# Covering a Phenylalanine: Binder Design on a Bacterial EIIB Domain

One phenylalanine stands out on this target. It sits on a helix, greasy and exposed, and a binder must find a way to cover it. The target is a PTS EIIB type-4 domain-containing protein from Enterococcus, part of a family that relays phosphate during bacterial sugar uptake. The binder is a small helical protein of 83 residues.

Target sequence: MKIVLARIDDRLIHGQVVTRWIQYSRAKNVLIIDDEVPNNAFLKQVITLSIPPKINIFIKTISEAIEFIHSNKTNDSFMLLFKYPETVLKLINSGVEIPEINLGGVGAHESRKKFYRNISLSKQEIETLRTISERGSNIFIKSIPEDKDISFQTLIQDS

Starting binder sequence: DDDDDAEEELLALLESVGDDRLVEFLEFVIRSAKELTDDEREFAKEQLWDFFAYDMGSEFGDDDDDLREELYDMLDEVIDENQ

The predicted pose of the binder on its target:
């Protein structure tokens, strides 16, 4: 499996923003990794309708995704999509290598505070992302492919 | 009567875009209306707007807040009508 993009987005698909990222990365496959979505028929169908029809969609729990990634010995291109930073950390802890992570749309929530522009994060989420970065992943903030990127590590060093 | 007007208006708006997936999206939400949680409803509204705005060539809705809220209100009315 060739991971061409890993993206955290609290809305998972975030409308056509994900379509732009699919086109930019030239991914043929999207793997959505979340413990709730696989058991929710409504969310699965909304996600399926939102992704271009020629893209193969896989919606898996964390444990299913770990098994799926480790068993896939092909060079097939995958975009990985996560709702939470904790999900990414669990994959990394299982031995999945994710060298670059796009921190995408993370909207305001009662437990979250404004972190940078339109991204809000809780204290726990910041610490999880810090741990991911310390483990060697490059976390960059970029809402759409055309945006100027900024490193998560740069932002936490300036605070 | 007024509820029927909201569904017809939203359907006509989505049909005007020319992407059949928008109509399929609305039909799926309507079929699911009785079982939607508040979180699922909000997810559907956000996805509908992002899908609609992209097809219309909008730049991620920053300058179309009024249209977004109108679309949300129409979808809320359609969902309420079908619960």
């Amino acid at each position: 499996m060739k991971i061409v993009l890993a993206r955290i987005d609290d809305r998972l698909i975030h409308g056509q923003v994900v379509t732009r990222w699919i086109q930019y990365s030239r991914a043929k496959n999207v793997l959505i990794i979340d413990d709730e979505v696989p058991n929710n028929a409504f969310l699965k169908q909304v996600i399926t309708l939102s992704i271009p029809p020629k893209i193969n969609i896989f919606i898996k729990t964390i444990s299913e995704a770990i098994e799926f990634i480790h068993s896939n010995k092909t060079n097939d291109s995958f975009m990985l999509l996560f709702k939470y930073p904790e999900t990414v950390l669990k994959l990394i802890n299982s031995g999945v290598e994710i060298p670059e992570i796009n921190l995408g749309g993370v909207g305001a929530h009662e437990s979250r505070k404004k972190f940078y522009r339109n991204i809000s994060l809780s204290k726990q989420e910041i610490e999880t992302l810090r741990t991911i970065s310390e483990r060697g992943s490059n976390i960059f903030i970029k809402s759409i492919p055309e945006d100027k990127d900024i490193s998560f590590q740069t932002l936490i060093q300036d605070s | 009567d007024d509820d029927d007007d909201a569904e017809e208006e939203l359907l006509a708006l989505l049909e005007s875009v020319g992407d059949d997936r928008l109509v399929e999206f609305l039909e799926f939400v309507i079929r699911s209306a009785k079982e939607l949680t508040d979180d699922e409803r909000e997810f559907a509204k956000e996805q509908l707007w992002d899908f609609f705005a992209y097809d219309m060539g909008s730049e991620f809705g920053d300058d179309d807040d009024d249209l977004r809220e109108e679309l949300y209100d129409m979808l809320d009315e359609v969902i309420d009508e079908n619960q």

The phenylalanine is the target's Phe42. In the starting design, six binder residues touch it: Phe28, Val29 and Ser32 on helix 2, Leu36 in the loop that follows, and Glu40 and Ala44 on helix 3. Farther along helix 3, the binder's Asp50 forms a salt bridge with the target's Arg11.

Every structure and every outcome below was computed from modelled complexes of the two proteins; nothing was measured. Each design was compared with the incumbent, the strongest design up to that point.

## Helix 3, from Glu40 to Tyr54, and the loop at Phe60

The first design carried one mutation, E46Q. Glu46 sits on the binder's helix 3, where it only grazed the target's Arg11. E46Q in the binder was predicted to leave binding to the target as it was, so the incumbent stayed. Gln46 kept the same light contact. With so little resting on this side chain, losing its charge probably cost little.

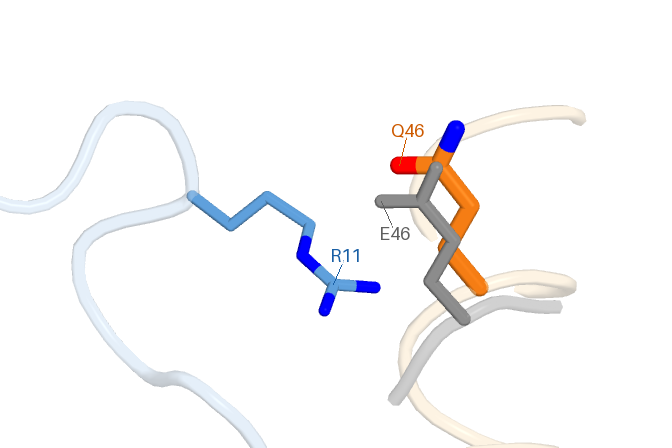
E46Q in close-up, with the old side chain in gray, the new one in orange and the target's Arg11 in blue. The close-ups each come from a single predicted structure, whose polar contacts are dashed; a bond that most other predictions lack is treated as absent in the text.

The next design combined E40K/F43Y/E46R/F60W. Glu40 had hydrogen-bonded to the target's Asn40 and touched Phe42; Phe43 lay against Leu43, Val46 and Ile47; Glu46 grazed Arg11; and Phe60, in a loop, touched Val17. It seems that this variant would bind the target much less strongly than the incumbent, which was kept. The model could not place the new side chains reliably. One plausible factor is charge, since Lys40 and Arg46 both replaced acids, and Arg46 would face the target's Arg11.

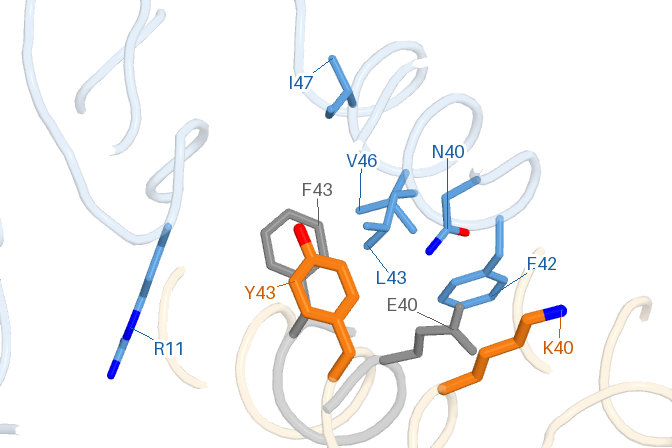
F43Y and E40K in close-up, near the target's Asn40, Phe42, Leu43, Val46 and Ile47.

Then came E46I/Q47E/Y54W/F60Q. In the incumbent, Gln47 touched the target's Ile13 and Val46, Tyr54 touched Gln16, and Glu46 and Phe60 had the modest contacts already described. It would seem that these mutations leave affinity about where it was, by prediction, and the incumbent held. Glu47 gained a salt bridge with Arg11 and a hydrogen bond to the backbone of Gly15, and Trp54 reached Arg20 as well as Gln16. Against that, Gln60 lost its contact and Phe43 let go of Ile47. Gains and losses may have cancelled out.

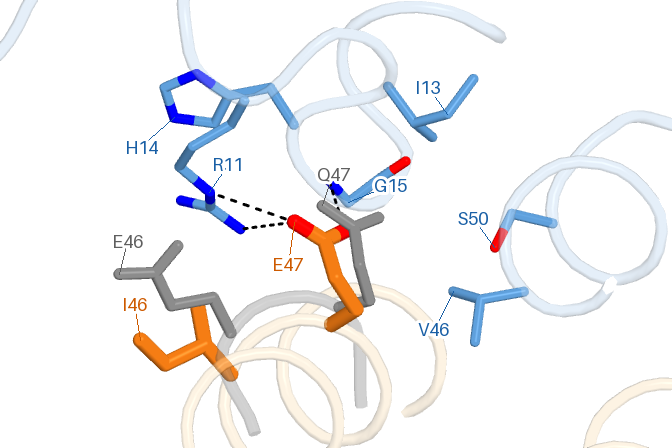
Q47E and E46I in close-up, near the target's Arg11, Ile13, His14, Gly15, Val46 and Ser50.

E40Q/Y54I returned to Glu40, with its hydrogen bond to Asn40 and its contact with Phe42, and to Tyr54, which lay on Gln16. E40Q/Y54I in the binder was predicted to weaken binding to the target greatly, and it was set aside. No dependable pose came with it, so the contacts can't explain the drop. Glutamine is close to glutamate in size but lacks its charge, which may matter here.

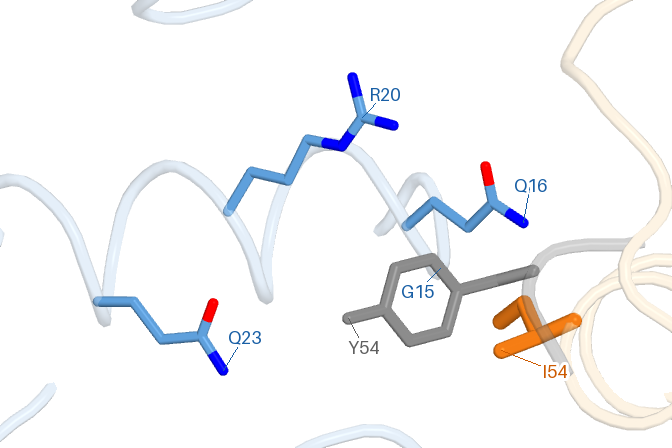
Y54I in close-up, near the target's Gly15, Gln16, Arg20 and Gln23.

R21N/E40Y joined a helix 2 position to the same glutamate. Arg21 ran lightly along the target's stretch from Leu49 to Pro53, while Glu40 held Asn40 and Phe42. It seems that the R21N/E40Y variant would bind far less strongly than the incumbent, which remained in place. The new side chains could not be placed with confidence. Asn21 is shorter and uncharged, and Tyr40 is bulky and uncharged; either could be at fault.

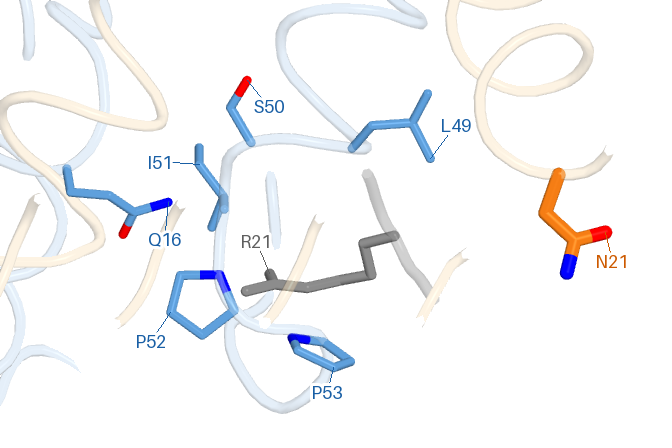
R21N, with the variant laid onto the earlier design's pose, near the target's Leu49, Ser50, Ile51, Pro52 and Pro53.

F60Y was made alone. Phe60 sits in the loop after the binder's helix 3 and touched the target's Val17. It would seem that F60Y leaves predicted affinity where it was, and the incumbent was unchanged. Tyr60 made no steady contact with the target, which suggests that the original touch on Val17 contributed little.

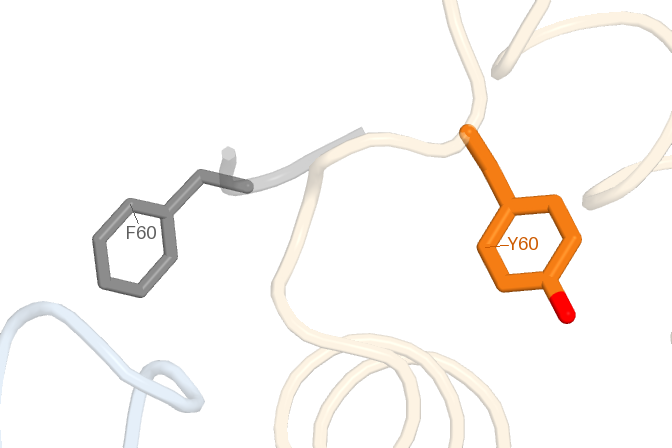
F60Y, with the old binder laid onto the new pose; no target residue is close enough to be drawn.

E40Y/Y54F put a tyrosine at position 40 again, where glutamate had bonded to Asn40 and covered part of Phe42, and took the hydroxyl off Tyr54, which lay on Gln16. E40Y/Y54F in the binder was predicted to weaken binding to the target severely, so it was not carried forward. The modelled pose was too uncertain to read. Since Y54F is a small change, the loss of the acid at position 40 is the likelier cause, though nothing here separates the two.

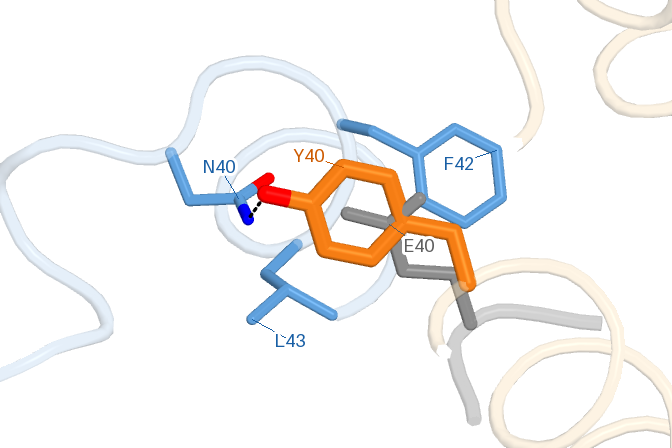
E40Y in close-up, near the target's Asn40, Phe42 and Leu43.

E24I/E40V replaced two acids with greasy side chains. Glu24, on helix 2, brushed the target's Leu49; Glu40 had its usual hold on Asn40 and Phe42. It seems that the E24I/E40V variant would bind the target much more weakly than the incumbent, which stayed. Again the model settled on no trustworthy arrangement. Valine cannot hydrogen-bond to Asn40 through its side chain, a reasonable suspect.

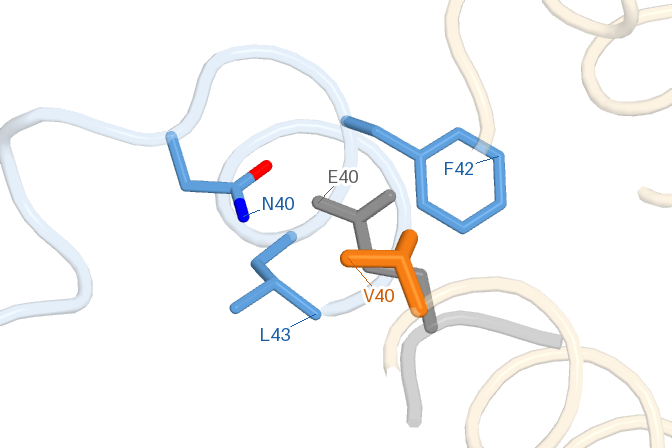
E40V in close-up, near the target's Asn40, Phe42 and Leu43.

## Across both helices: Phe25, Phe28, Ala44 and Asp50

F25Y/S32N/D50E/F51H spread over helices 2 and 3. Phe25 touched the target's Val46, Ser32 touched Phe42, Asp50 paired with Arg11 and lay on His14, and Phe51 skimmed Leu49. It would seem that these four mutations leave affinity lower, by prediction, and the incumbent was kept. The pose was not reliable enough to show new contacts. D50E keeps the charge but lengthens the side chain, and the others add polarity or bulk; no single one can be blamed.

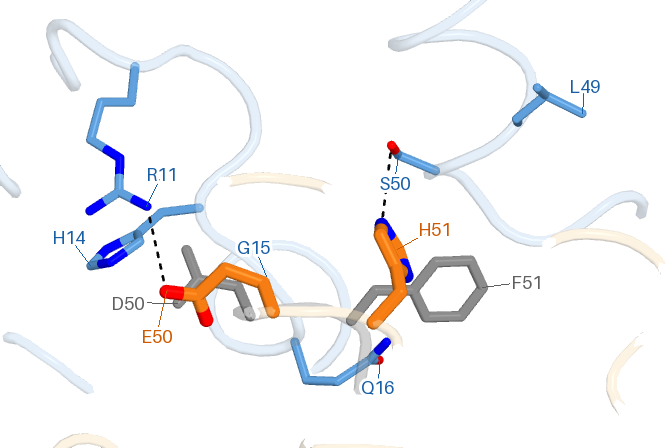
D50E and F51H in close-up, near the target's Arg11, His14, Gly15, Gln16, Leu49 and Ser50.

F28S/L36V/D50Y/Y54Q followed. Phe28 covered the target's Phe42, Gln45 and Val46; Leu36 touched Phe42; Asp50 held Arg11 and His14; Tyr54 touched Gln16. F28S/L36V/D50Y/Y54Q in the binder was predicted to weaken binding to the target, and it went no further. With no clear pose, the reason must stay tentative: Ser28 is small and polar where a greasy side chain had covered Phe42, and Tyr50 cannot form the salt bridge with Arg11.

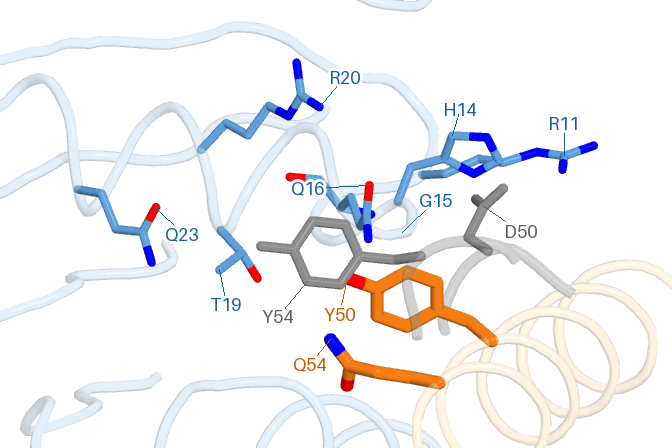
D50Y and Y54Q in close-up, near the target's Arg11, His14, Gly15, Gln16, Thr19, Arg20 and Gln23.

F28V/F60P changed the same Phe28, with its contacts on Phe42, Gln45 and Val46, and Phe60, on Val17. It seems that the F28V/F60P variant would bind the target more strongly than the incumbent, so both mutations were carried forward. Val28 still touched Phe42 and Gln45 but not Val46, Pro60 touched Gln16, and the binder's Glu24 and Phe25 now reached Leu49. Val28 is smaller yet still greasy, which may let helix 2 sit better. The two changes were not separated.

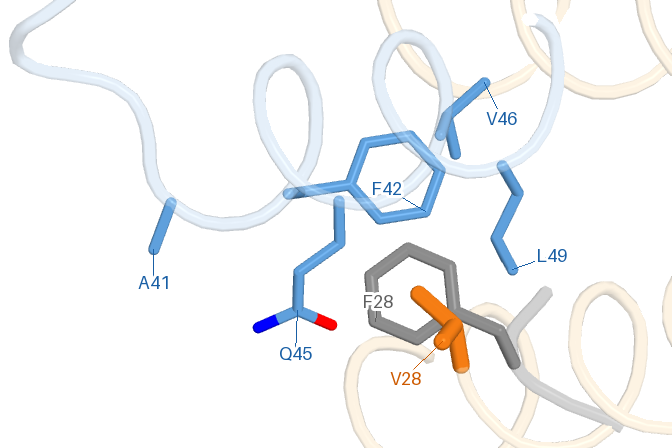
F28V in close-up, near the target's Ala41, Phe42, Gln45, Val46 and Leu49.

A44Q tested a single position on that new incumbent. Ala44, on helix 3, lay directly against the target's Phe42. It would seem that A44Q leaves affinity far lower, by prediction, and Ala44 was retained. The model offered no firm placement for Gln44. A long polar side chain probably has no room where a tiny one fitted against the aromatic ring.

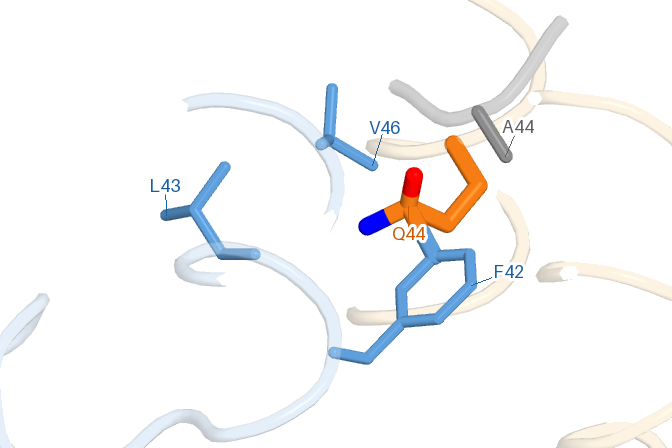
A44Q in close-up, near the target's Phe42, Leu43 and Val46.

## The Leu49 edge: Arg21 and Phe51

R21L/F51M addressed the end of the target's helix. In the incumbent, the side chain of Arg21 hydrogen-bonded to the backbone of Leu49 and Ile51 and lay on Leu49 and Pro53, while Phe51 touched Leu49. R21L/F51M in the binder was predicted to weaken binding to the target, and the incumbent survived. Leu21 barely met Leu49, and Met51 only brushed Leu49 and Ser50. Leucine's side chain cannot hydrogen-bond, so Arg21's backbone contacts were lost.

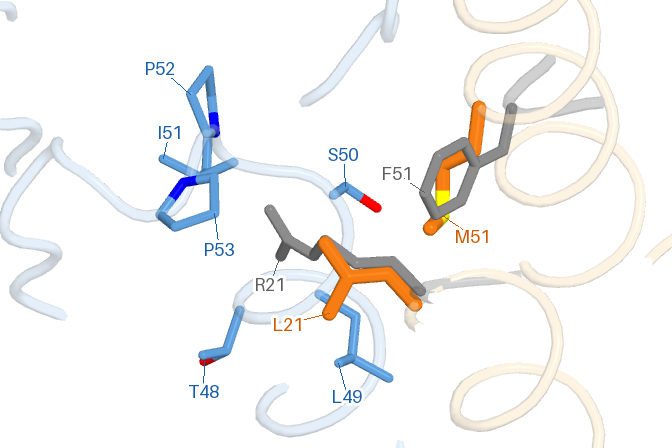
R21L and F51M in close-up, near the target's Thr48, Leu49, Ser50, Ile51, Pro52 and Pro53.

R21Q/L36F/Y54N/S58L kept a polar side chain at position 21. Arg21 had the contacts just described, Leu36 lay on Phe42, Tyr54 on Gln16, and the backbone of Ser58 hydrogen-bonded to Gln16. It seems that this variant would bind about as strongly as the incumbent, which therefore stayed. Gln21 kept one hydrogen bond, to the backbone of Leu49; Phe36 still covered Phe42 and Asn54 still met Gln16, but Leu58 lost its contact. The retained contacts may have offset the losses.

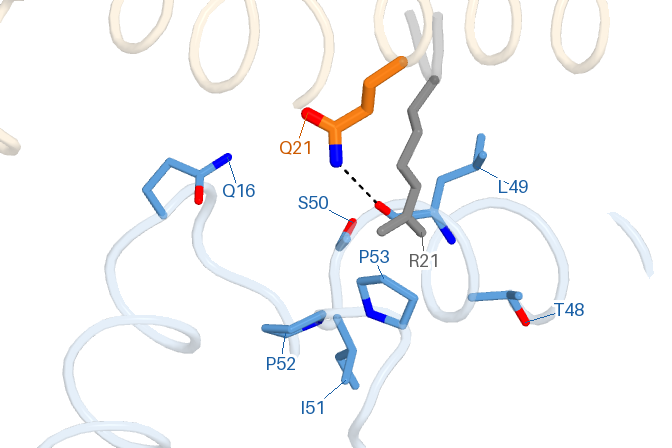
R21Q in close-up, near the target's Gln16, Thr48, Leu49, Ser50, Ile51, Pro52 and Pro53.

F51M was then made alone, replacing the phenylalanine that lay on the target's Leu49. It would seem that F51M leaves affinity higher, by prediction, and Met51 was carried forward. The contacts don't explain it: Met51 grazed Leu49 and Ser50, while Gln47 lost Val46 and Pro60 lost Gln16. The result does clarify R21L/F51M. Since F51M alone was favorable on the same incumbent, R21L was probably what hurt that pair.

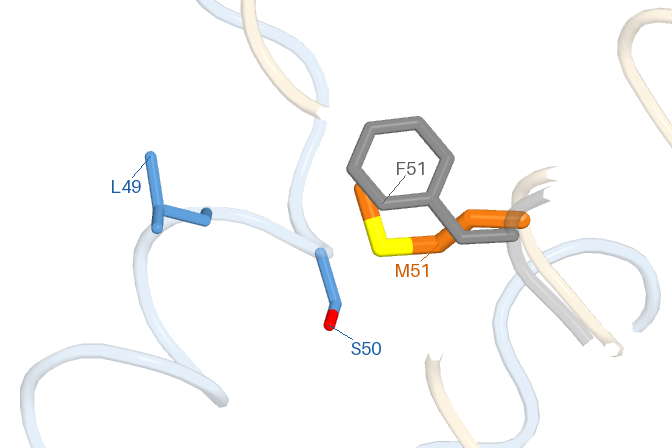
F51M in close-up, near the target's Leu49 and Ser50.

## Both helices again: Phe25, Phe43 and Gln47

F25L/F43P changed a residue on each helix. Phe25 touched the target's Val46, and Phe43 covered Leu43, Val46 and Ile47. F25L/F43P in the binder was predicted to weaken binding to the target drastically, and the incumbent was kept. Leu25 touched both Val46 and Leu49, but Pro43 made no steady contact. The uncovered patch around Leu43 and Ile47 is the likelier cause, though the pair was never split.

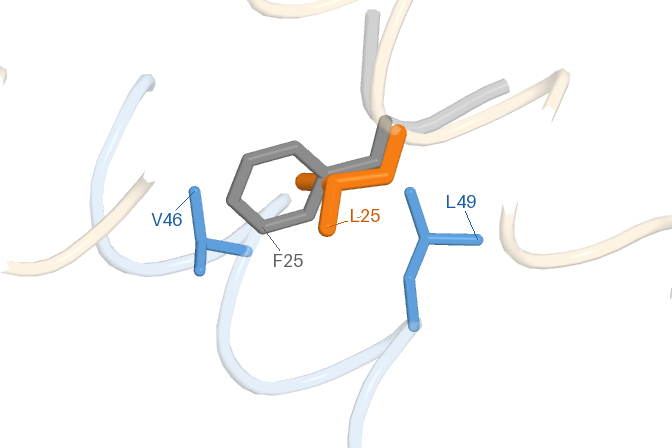
F25L in close-up, near the target's Val46 and Leu49.

F25S/V28L/Q47E/Y54R came next. Phe25 lay on Val46, Val28 on Phe42 and Gln45, and Tyr54 on Gln16, while Gln47 hydrogen-bonded to Ser50. It seems that this variant would bind the target more strongly than the incumbent, so all four mutations were carried forward. Leu28 regained Val46. Glu47 formed a salt bridge with Arg11 and hydrogen bonds to Ser50 and the backbone of His14 and Gly15. Arg54 touched Thr19 and hydrogen-bonded to the backbone of Ser50, whereas Ser25 merely grazed Leu49. Opposite charges at Glu47 and Arg11 probably help, but credit can't be divided among the four.

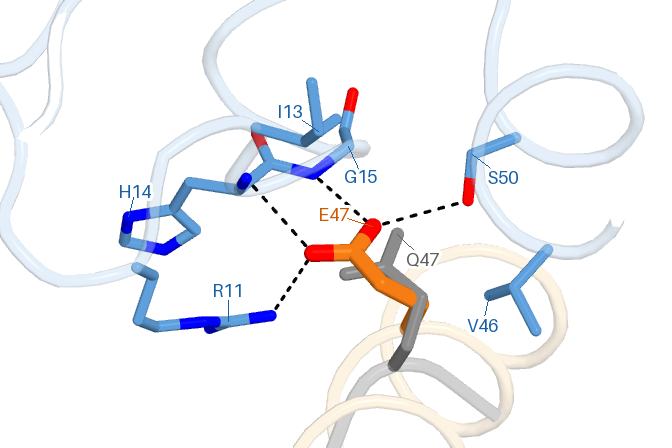
Q47E in close-up, near the target's Arg11, Ile13, His14, Gly15, Val46 and Ser50.

R21Q/L28W/E40R/E47Y altered four working contacts: Arg21 on the Thr48 to Pro53 stretch, Leu28 on Phe42, Gln45 and Val46, Glu40 on Asn40, Phe42 and Leu43, and Glu47 on Arg11 and its neighbors. It would seem that these mutations leave affinity much lower, by prediction, and the incumbent stood. The new side chains had no dependable positions. Two acids were lost, one of them paired with Arg11, which may account for part of the fall.

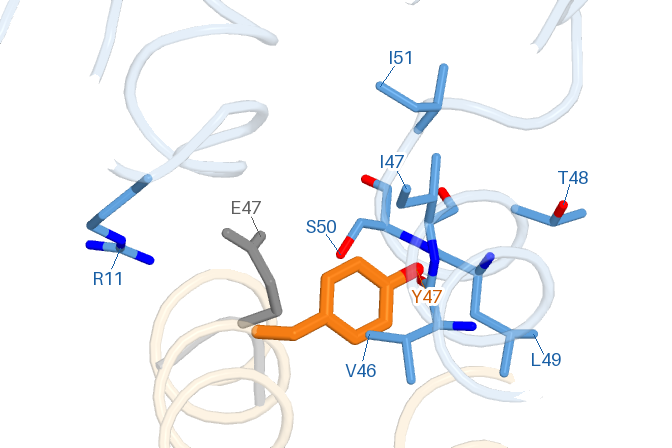
E47Y, with the variant laid onto the earlier design's pose, near the target's Arg11, Val46, Ile47, Thr48, Leu49, Ser50 and Ile51.

## The resulting interface

The overall best was the F25S/V28L/Q47E/Y54R design, which also carries P60 and M51 from earlier rounds. It is predicted to bind far more strongly than the starting design.

Final binder sequence: DDDDDAEEELLALLESVGDDRLVESLELVIRSAKELTDDEREFAKEELWDMFARDMGSEPGDDDDDLREELYDMLDEVIDENQ

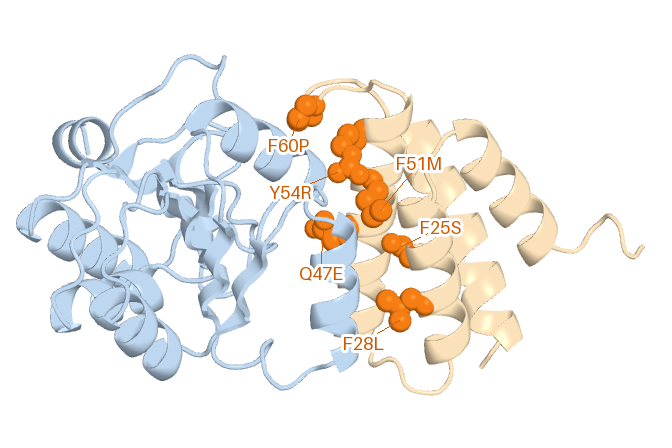
The whole final complex, with the target in pale blue, the binder in pale orange and the side chains that differ from the start as orange spheres.

## What this target wants from a binder

The predictions favor a snug, greasy cover over the target's Phe42. At position 28, valine and leucine appeared in improved designs, while serine and tryptophan appeared in weaker ones, always alongside other changes. Position 44 gives a cleaner lesson: keep alanine, because glutamine alone was predicted to be very costly. Phe43 should probably stay aromatic and greasy to cover Leu43, Val46 and Ile47; both designs that changed it fell sharply, though neither isolated it.

Glu40 looks worth keeping. Every design that replaced it, whether with lysine, glutamine, tyrosine, valine or arginine, was predicted to be far weaker, but it was never changed alone. Near Arg11, acids suit the site: Asp50 and Glu47 both pair with it in the final model. Glu47 was neutral in one combination and part of a gain in another, so its benefit depends on its surroundings or its companions.

At the Leu49 edge, position 21 calls for a side chain that can hydrogen-bond to the target's backbone. Arginine is the safest choice, glutamine was tolerated once, and leucine probably hurts. Methionine is favored at position 51. Positions 54 and 60 appear more forgiving, and glutamine at position 46 cost nothing. What to avoid, then, is bulk against Phe42 at position 44, a lost acid at position 40, and a greasy replacement for Arg21.